# Binding the strands and loops of CbpM

How do you hold on to a surface made largely of extended chain? Its backbone offers hydrogen bonds only to a well-aligned partner, and its mixture of polar and greasy side chains needs something in exchange for the water it gives up. That is our problem with the chaperone modulatory protein CbpM from Alphaproteobacteria.

Here is the target: MAAITHVFTIARVAELLGEDEDWLREISVEMEPEDGIISVYSIGDDYTPAFTDFGIDNLRQLVDIYKEDAKQLAAAPDKTKQRP

And here is our starting minibinder, 93 residues long: DNEDIVIIINLGDVSEYELEKFVYFEFDKKRGIIEAYLFYYEDGEPIEYEIPKPNPTIDEIIKEFERRRGRKFSEEQKKLMKRVFEEFLREIQ

This is the structural model for those sequences.
Amino acid sequence: MAAITHVFTIARVAELLGEDEDWLREISVEMEPEDGIISVYSIGDDYTPAFTDFGIDNLRQLVDIYKEDAKQLAAAPDKTKQRP
Amino acid sequence: DNEDIVIIINLGDVSEYELEKFVYFEFDKKRGIIEAYLFYYEDGEPIEYEIPKPNPTIDEIIKEFERRRGRKFSEEQKKLMKRVFEEFLREIQ
Repeated sequence: MAAITHVFTIARVAELLGEDEDWLREISVEMEPEDGIISVYSIGDDYTPAFTDFGIDNLRQLVDIYKEDAKQLAAAPDKTKQRP
Repeated sequence: DNEDIVIIINLGDVSEYELEKFVYFEFDKKRGIIEAYLFYYEDGEPIEYEIPKPNPTIDEIIKEFERRRGRKFSEEQKKLMKRVFEEFLREIQ
């Protein structure tokens, strides 16, 4: 990563994408550093994921994939996977 | 392994949505070198300062960025930077 211009916390990304923060945290586990996810360490806390602009684009693509899968599973009896 | 690894230490308020000041470490796997950067805003513009030597020690990183920013890091910040740098070194092994 040659330069970092913007780094957004997962809370801000949840607001930008209009999605639940805990759900985004769950699906972002699939992401690797080259996808634009970064570990951030702060005083008094454990780390939290954060995202570059590229990371937000990649996370949005994951969101789209999971929502398309949920539509295809709409007839499925397991309702918990239809509303993450 | 040889994948590029980036870790950020937030110097700002934990509650902020976008990080505005931080230090980060990067391992350039192709060159096998460690790089360190200080990021902050000056007059509304993003500034990124790279330490001017490869493979700095954490003490060199702290001293150089204190000189660049014009003030000392708190003891808590130094402790966090040292701990995170040690973890970073283990990850690039």

Every structure is computed rather than measured, and every outcome reflects how a prediction rates the interface.

At the outset, the binder's first strand pairs with target Ser39 and Tyr41. The loop that follows makes backbone hydrogen bonds to target Val7 and Thr9, and the binder's second helix lies over target Tyr41 through Ile43. Each candidate adds mutations to the best design so far and is compared with it.

## Around the sheet, loop and helix

We begin with Y41E+E76V, and predicted binding is essentially unchanged. Binder Tyr41 only grazes target Thr5 and His6, and glutamate there finds no lasting partner. On the helix, valine at 76 settles against target Ile43, which the original glutamate merely brushes. That is a sensible hydrophobic match, but the pair brings no net gain, so we keep the starting design.

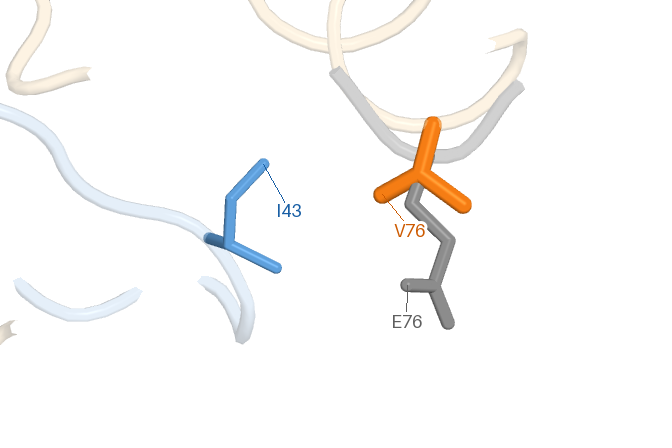
E76V is shown beside target Ile43, with the old side chain gray, the new one orange and target residues blue. Here and below, any dashes link polar atoms that lie close in one sampled model; the text goes by what most predictions agree on, which may be fewer bonds.

E18D+E48Y also scores level with the start. Shortening binder Glu18 to aspartate gives up its packing against target His6 and Phe8, while tyrosine at 48, on the fourth strand, comes to rest on target Ala3 and Thr5. Elsewhere, binder Arg83 gains a salt bridge to target Asp45 and binder Gln77 leaves target Ile43. The gains and losses may simply cancel.

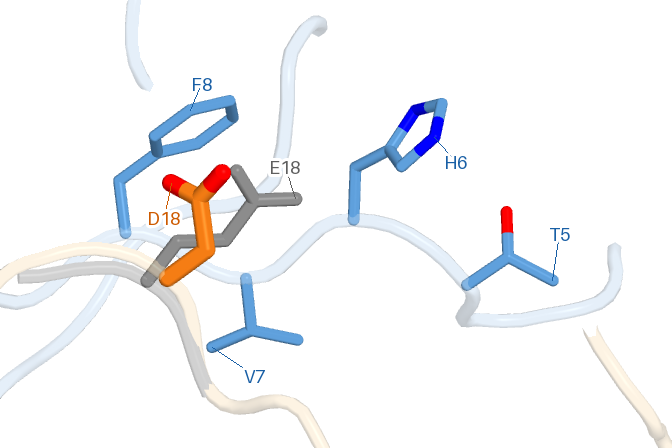
E18D is seen with target Thr5, His6, Val7 and Phe8.

With I7S+P52E, the prediction hardly moves. Binder Ile7, on the first strand, leans on the ring of target Tyr41, whereas the small, polar serine only skims target Ser39. Loop position 52 has no steady contact in either form. The packing at 7 appears dispensable here.

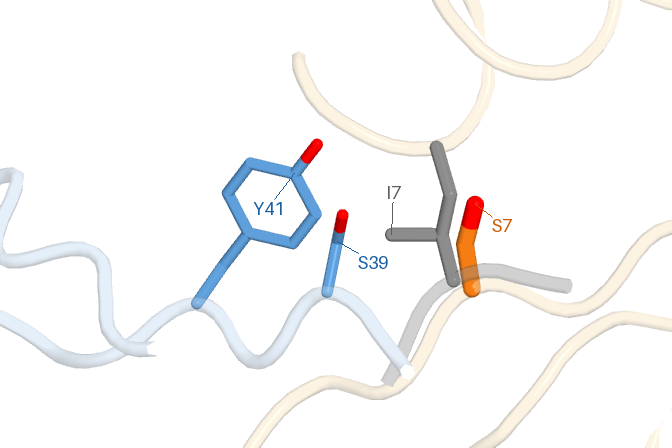
I7S appears alongside target Ser39 and Tyr41.

Now take E16D+Y17D, which comes out about even. Binder Tyr17 lies against target Ala11 and Arg12. Aspartate loses the alanine contact but forms a salt bridge with the arginine, and the backbone pairing with target Thr9 survives. Position 16 stays at the fringe. So an attractive charge pair need not make a better design.

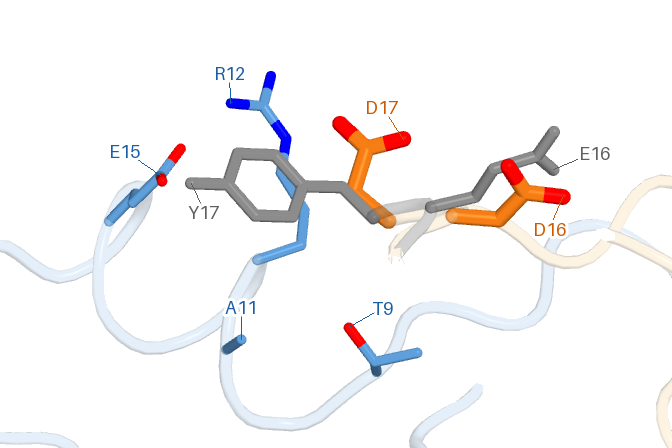
Y17D and E16D are drawn with target Thr9, Ala11, Arg12 and Glu15.

E18D+L80P scores below the starting design. Binder Leu80 normally covers target Tyr41, Ser42 and Ile43, but this candidate cannot be placed reliably, so we have no new contacts to read. Since E18D is tolerated alongside E48Y, suspicion falls on the proline, which lacks the amide hydrogen a helix needs and removes leucine's reach.

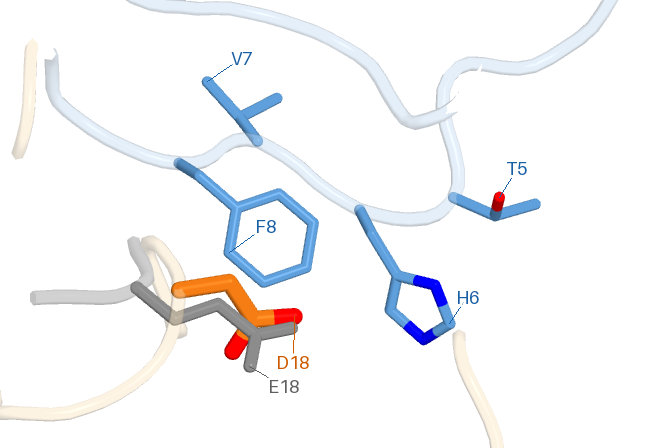
E18D is pictured near target Thr5 through Phe8.

For E26Q+E76V, expected binding stays much the same. On the second strand, binder Glu26 rests against target Met1, while the neutral glutamine just grazes target Ala3. Valine at 76 again meets target Ile43, but binder Gln77 loses that contact, perhaps an even exchange. We still carry no mutations forward.

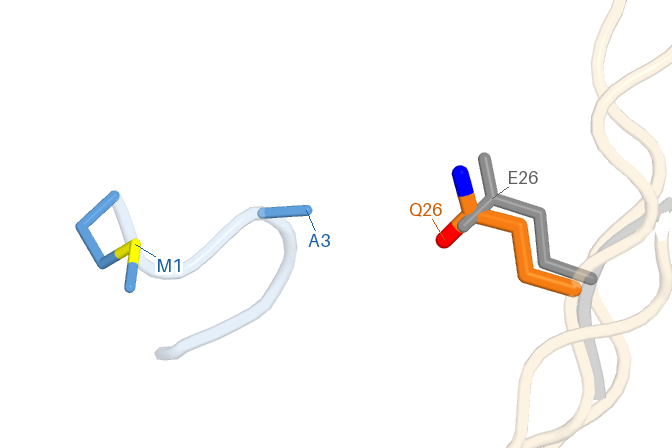
E26Q is shown with target Met1 and Ala3.

## Facing the target's N-terminal stretch

Y17G+Y41F comes out far ahead in the prediction and becomes the best design so far. Glycine at 17 abandons the packing against target Ala11 and Arg12, yet keeps the backbone bond to target Thr9. On the third strand, binder Phe41, a tyrosine without its hydroxyl, now sits against target His6, and nearby binder Phe39 picks up target Ile4.

Glycine's conformational freedom may let the loop settle, or the less polar ring may let the sheet approach. The mutations arrive together, so we cannot divide the credit.

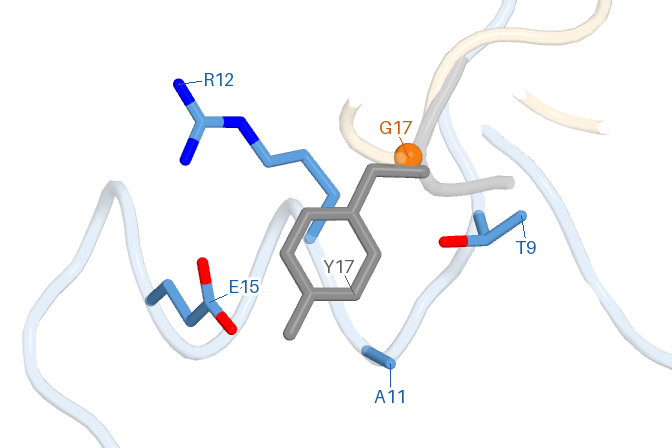
Y17G is viewed with target Thr9, Ala11, Arg12 and Glu15.

## The pairing strand and the face of the sheet

On this new background, V6Q+N10L leaves predicted binding about where it is, and we set it aside. Glutamine at 6 loosens valine's hydrophobic contacts with target Met1 and Ile38. Leucine at 10 cannot make asparagine's hydrogen bond to target Ser42, though it still touches that residue and keeps the backbone bond to target Tyr41. That backbone pairing may matter more than either side chain.

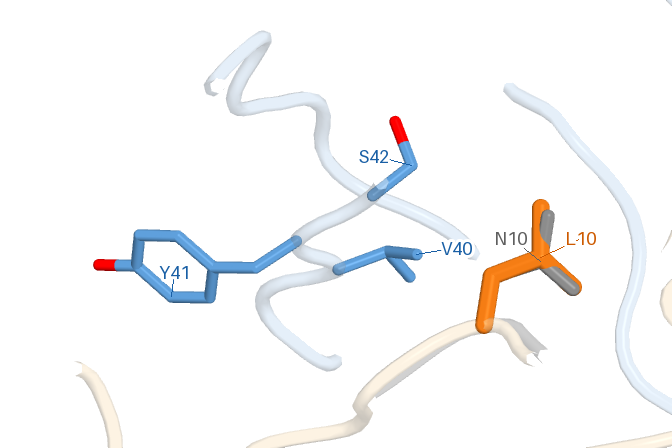
N10L is drawn beside target Val40, Tyr41 and Ser42.

I8W+F39N is expected to be a much weaker binder. Binder Ile8 nestles among target Val7, Ile38 and Val40, its backbone bonded to target Ser39 and Tyr41. Tryptophan reaches the same hydrophobic patch, but the Ser39 bond disappears, suggesting that its bulk pries at the strands. Meanwhile, asparagine at 39 loses the phenylalanine's hold on target Ile4 and Thr5. Either loss could be costly.

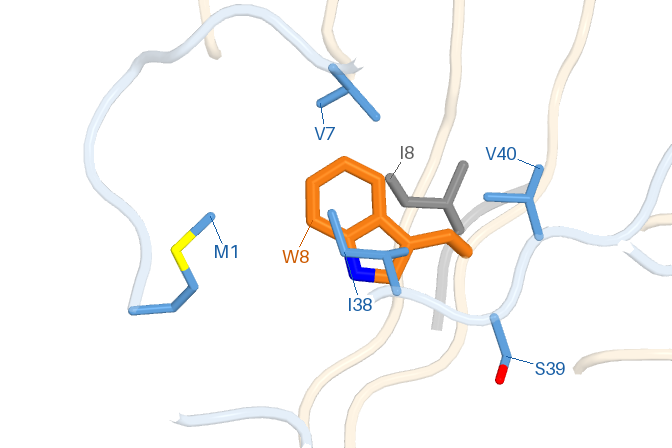
I8W is shown among target Met1, Val7, Ile38, Ser39 and Val40.

Predicted binding is reduced with Y24H+F39K. Histidine at 24, on the second strand, still meets target Ile4 as tyrosine does. Lysine at 39 replaces aromatic packing against target Ile4 and Thr5 with a hydrogen bond to the Ile4 backbone. A polar bond may be poor compensation for covering a greasy side chain, although the histidine could share the blame.

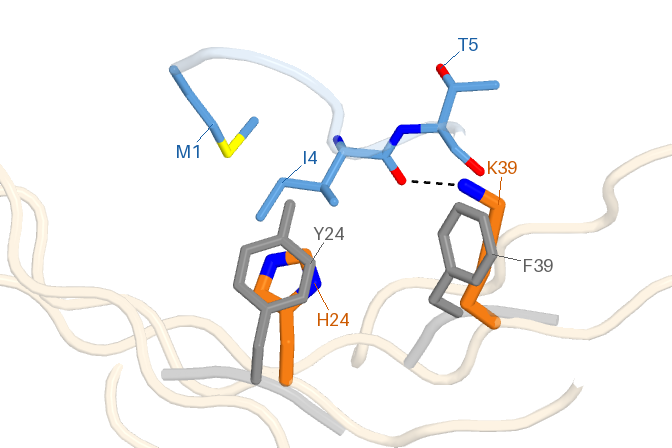
F39K and Y24H appear with target Met1, Ile4 and Thr5.

## The binder's N-terminus, loop and neighboring strands

D1S+S15I scores above the best design so far, and both mutations are carried forward. One removes a negative charge at the binder's tip, and the other puts a branched hydrophobic residue in the loop. Neither position has a steady target contact before or after. Binder Glu3 even ends up near the like-charged target Glu32, so the contacts do not explain this gain.

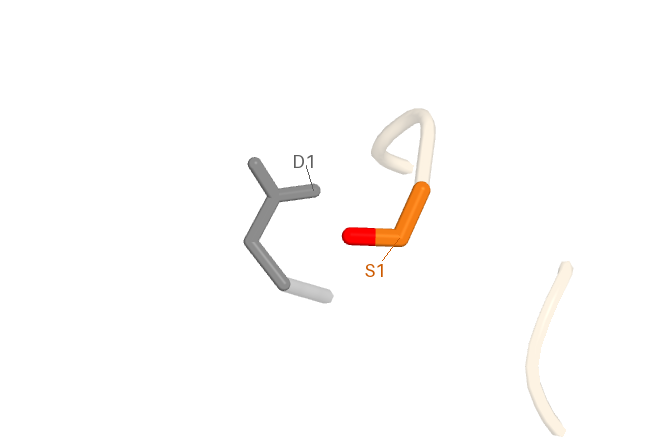
D1S is shown with the old binder laid onto the new pose and no target residue close enough to draw.

G17H+E48M falls far behind in the prediction. Histidine at 17 keeps the backbone bond to target Thr9 and adds packing against target Arg12, while methionine at 48, like the glutamate, only skims target Ile4. But binder Phe39 and Phe41 lose their contacts with target Ile4 and His6, and new contacts, including a salt bridge from binder Arg83 to target Asp45, do not compensate. Perhaps a side chain at 17 tilts the sheet away, though we cannot rule out the methionine.

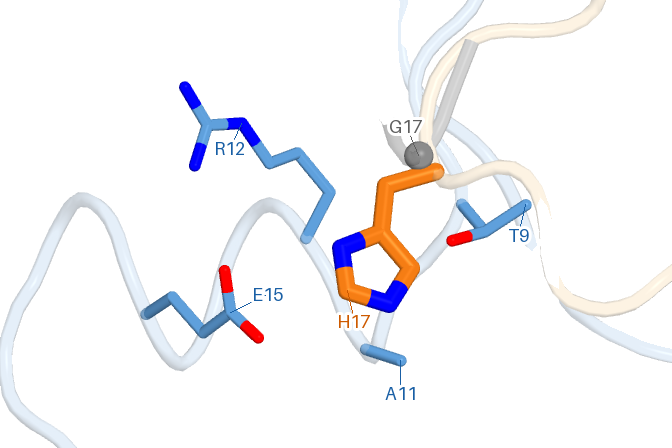
G17H is pictured with target Thr9, Ala11, Arg12 and Glu15.

With D13P+E20K, predicted binding is improved, giving us a new best design so far. Neither loop position makes a lasting target contact, old or new, and binder Phe39 actually loses its contact with target Thr5. Proline might stiffen the loop, and lysine might suit a target that is acidic overall, but the contacts themselves offer no explanation.

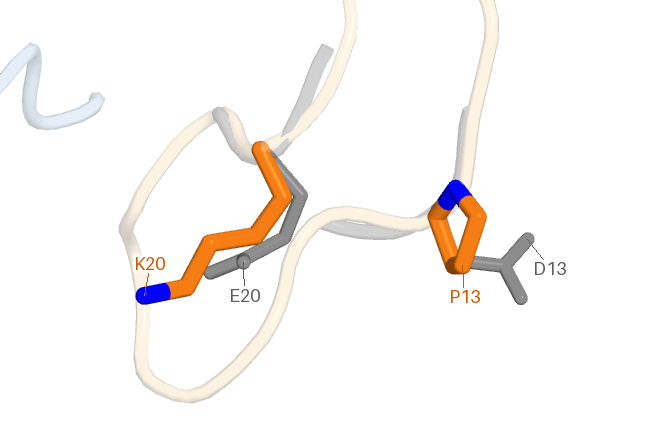
D13P and E20K are shown with no target residue near enough to draw.

E16W+L19I scores far below that design. Tryptophan at 16, like glutamate, only brushes target Arg12. Isoleucine at 19 keeps the backbone bond to target Val7 and the contact with target Val40, but its packing shifts from Val7 to target Thr9, which binder Val14 now leaves. Moving the branch closer to the backbone may spoil the fit, though a bulky tryptophan could also disturb the loop.

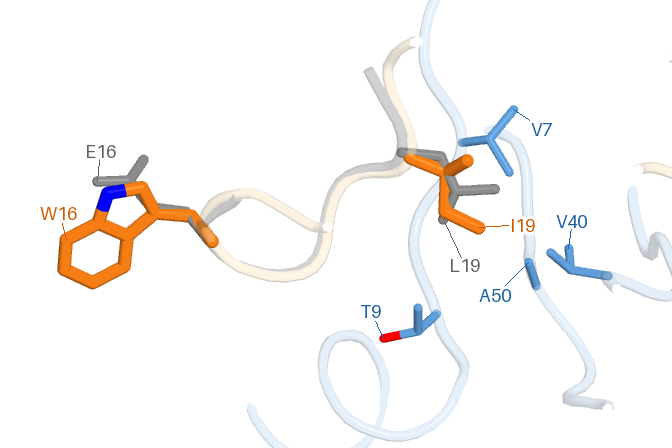
L19I and E16W are drawn with target Val7, Thr9, Val40 and Ala50.

D4G+Y24F is expected to bind more weakly. Phenylalanine at 24 keeps the contact with target Ile4 and adds target Met1, while position 4 grazes target Pro33 either way. Nothing in those contacts accounts for the drop. Glycine might loosen the first strand, or the tyrosine hydroxyl might be useful.

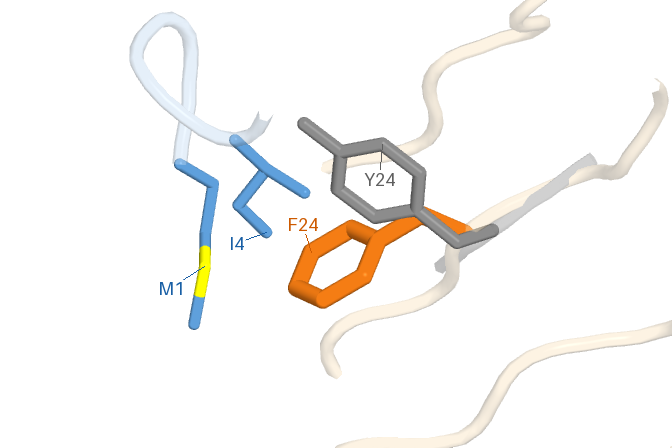
Y24F is seen next to target Met1 and Ile4.

For I9W+G17M, predicted binding is sharply reduced. Beforehand, binder Ile9 lightly touches target Tyr41 and binder Gly17 pairs with target Thr9. Afterwards, there is no trustworthy pose to inspect. Added bulk in the pairing strand, the loop or both is a plausible cause.

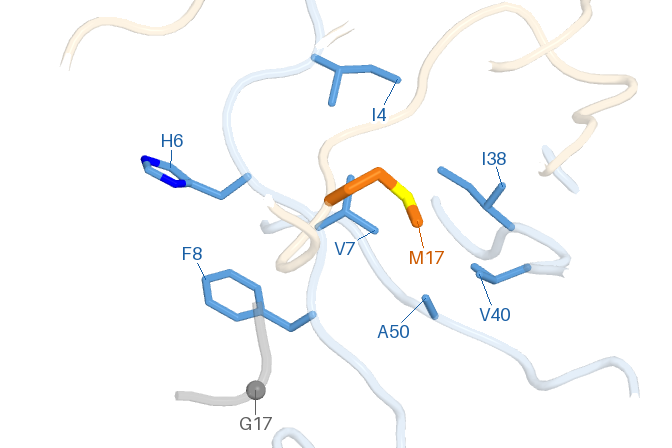
G17M is shown with the variant laid onto the earlier design's pose, amid target residues including His6, Val7, Phe8 and Val40.

## The whole interface

The best design overall carries D1S+D13P+S15I+Y17G+E20K+Y41F. It comes out far ahead of the start in the prediction, with a confidently modelled interface.

Here is its sequence: SNEDIVIIINLGPVIEGELKKFVYFEFDKKRGIIEAYLFYFEDGEPIEYEIPKPNPTIDEIIKEFERRRGRKFSEEQKKLMKRVFEEFLREIQ

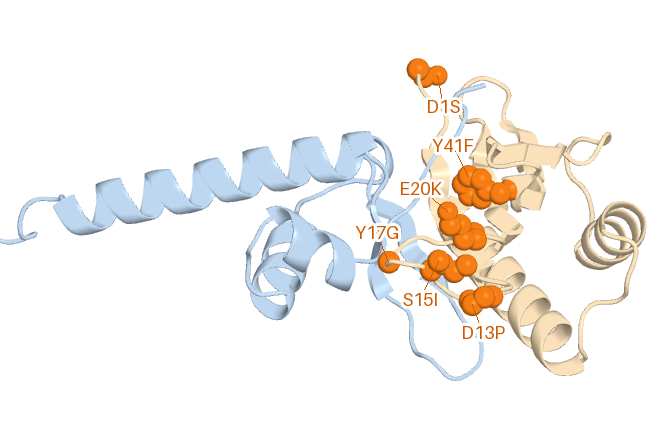
The final complex has the target in pale blue, the binder in pale orange and the side chains that differ from the start as orange spheres.

So what does this target want? The predictions favor backbone pairing along two stretches: binder Ile8 and Asn10 with target Ser39 and Tyr41, and binder Gly17 and Leu19 with target Thr9 and Val7. Between them, they favor medium-sized aliphatic side chains, isoleucine at 8 and leucine at 19, over target Val7 and Val40.

Around that core, they favor aromatic rings, with binder Tyr24 and Phe39 on target Ile4 and binder Phe41 on target His6. An intact helix brings hydrophobic binder Leu80 and Val84 onto target Tyr41. The favored design also has Ser1, Pro13, Ile15 and Lys20, though none steadily touches the target.

Because the mutations come in pairs, the cautions are inferences. The predictions argue against tryptophan in the pairing strand, polar residues at 39, proline at 80, isoleucine at 19 and a large side chain in place of Gly17. They give little reward for an added salt bridge, and favor designs that keep the backbones paired and the aromatic face of the sheet against the target.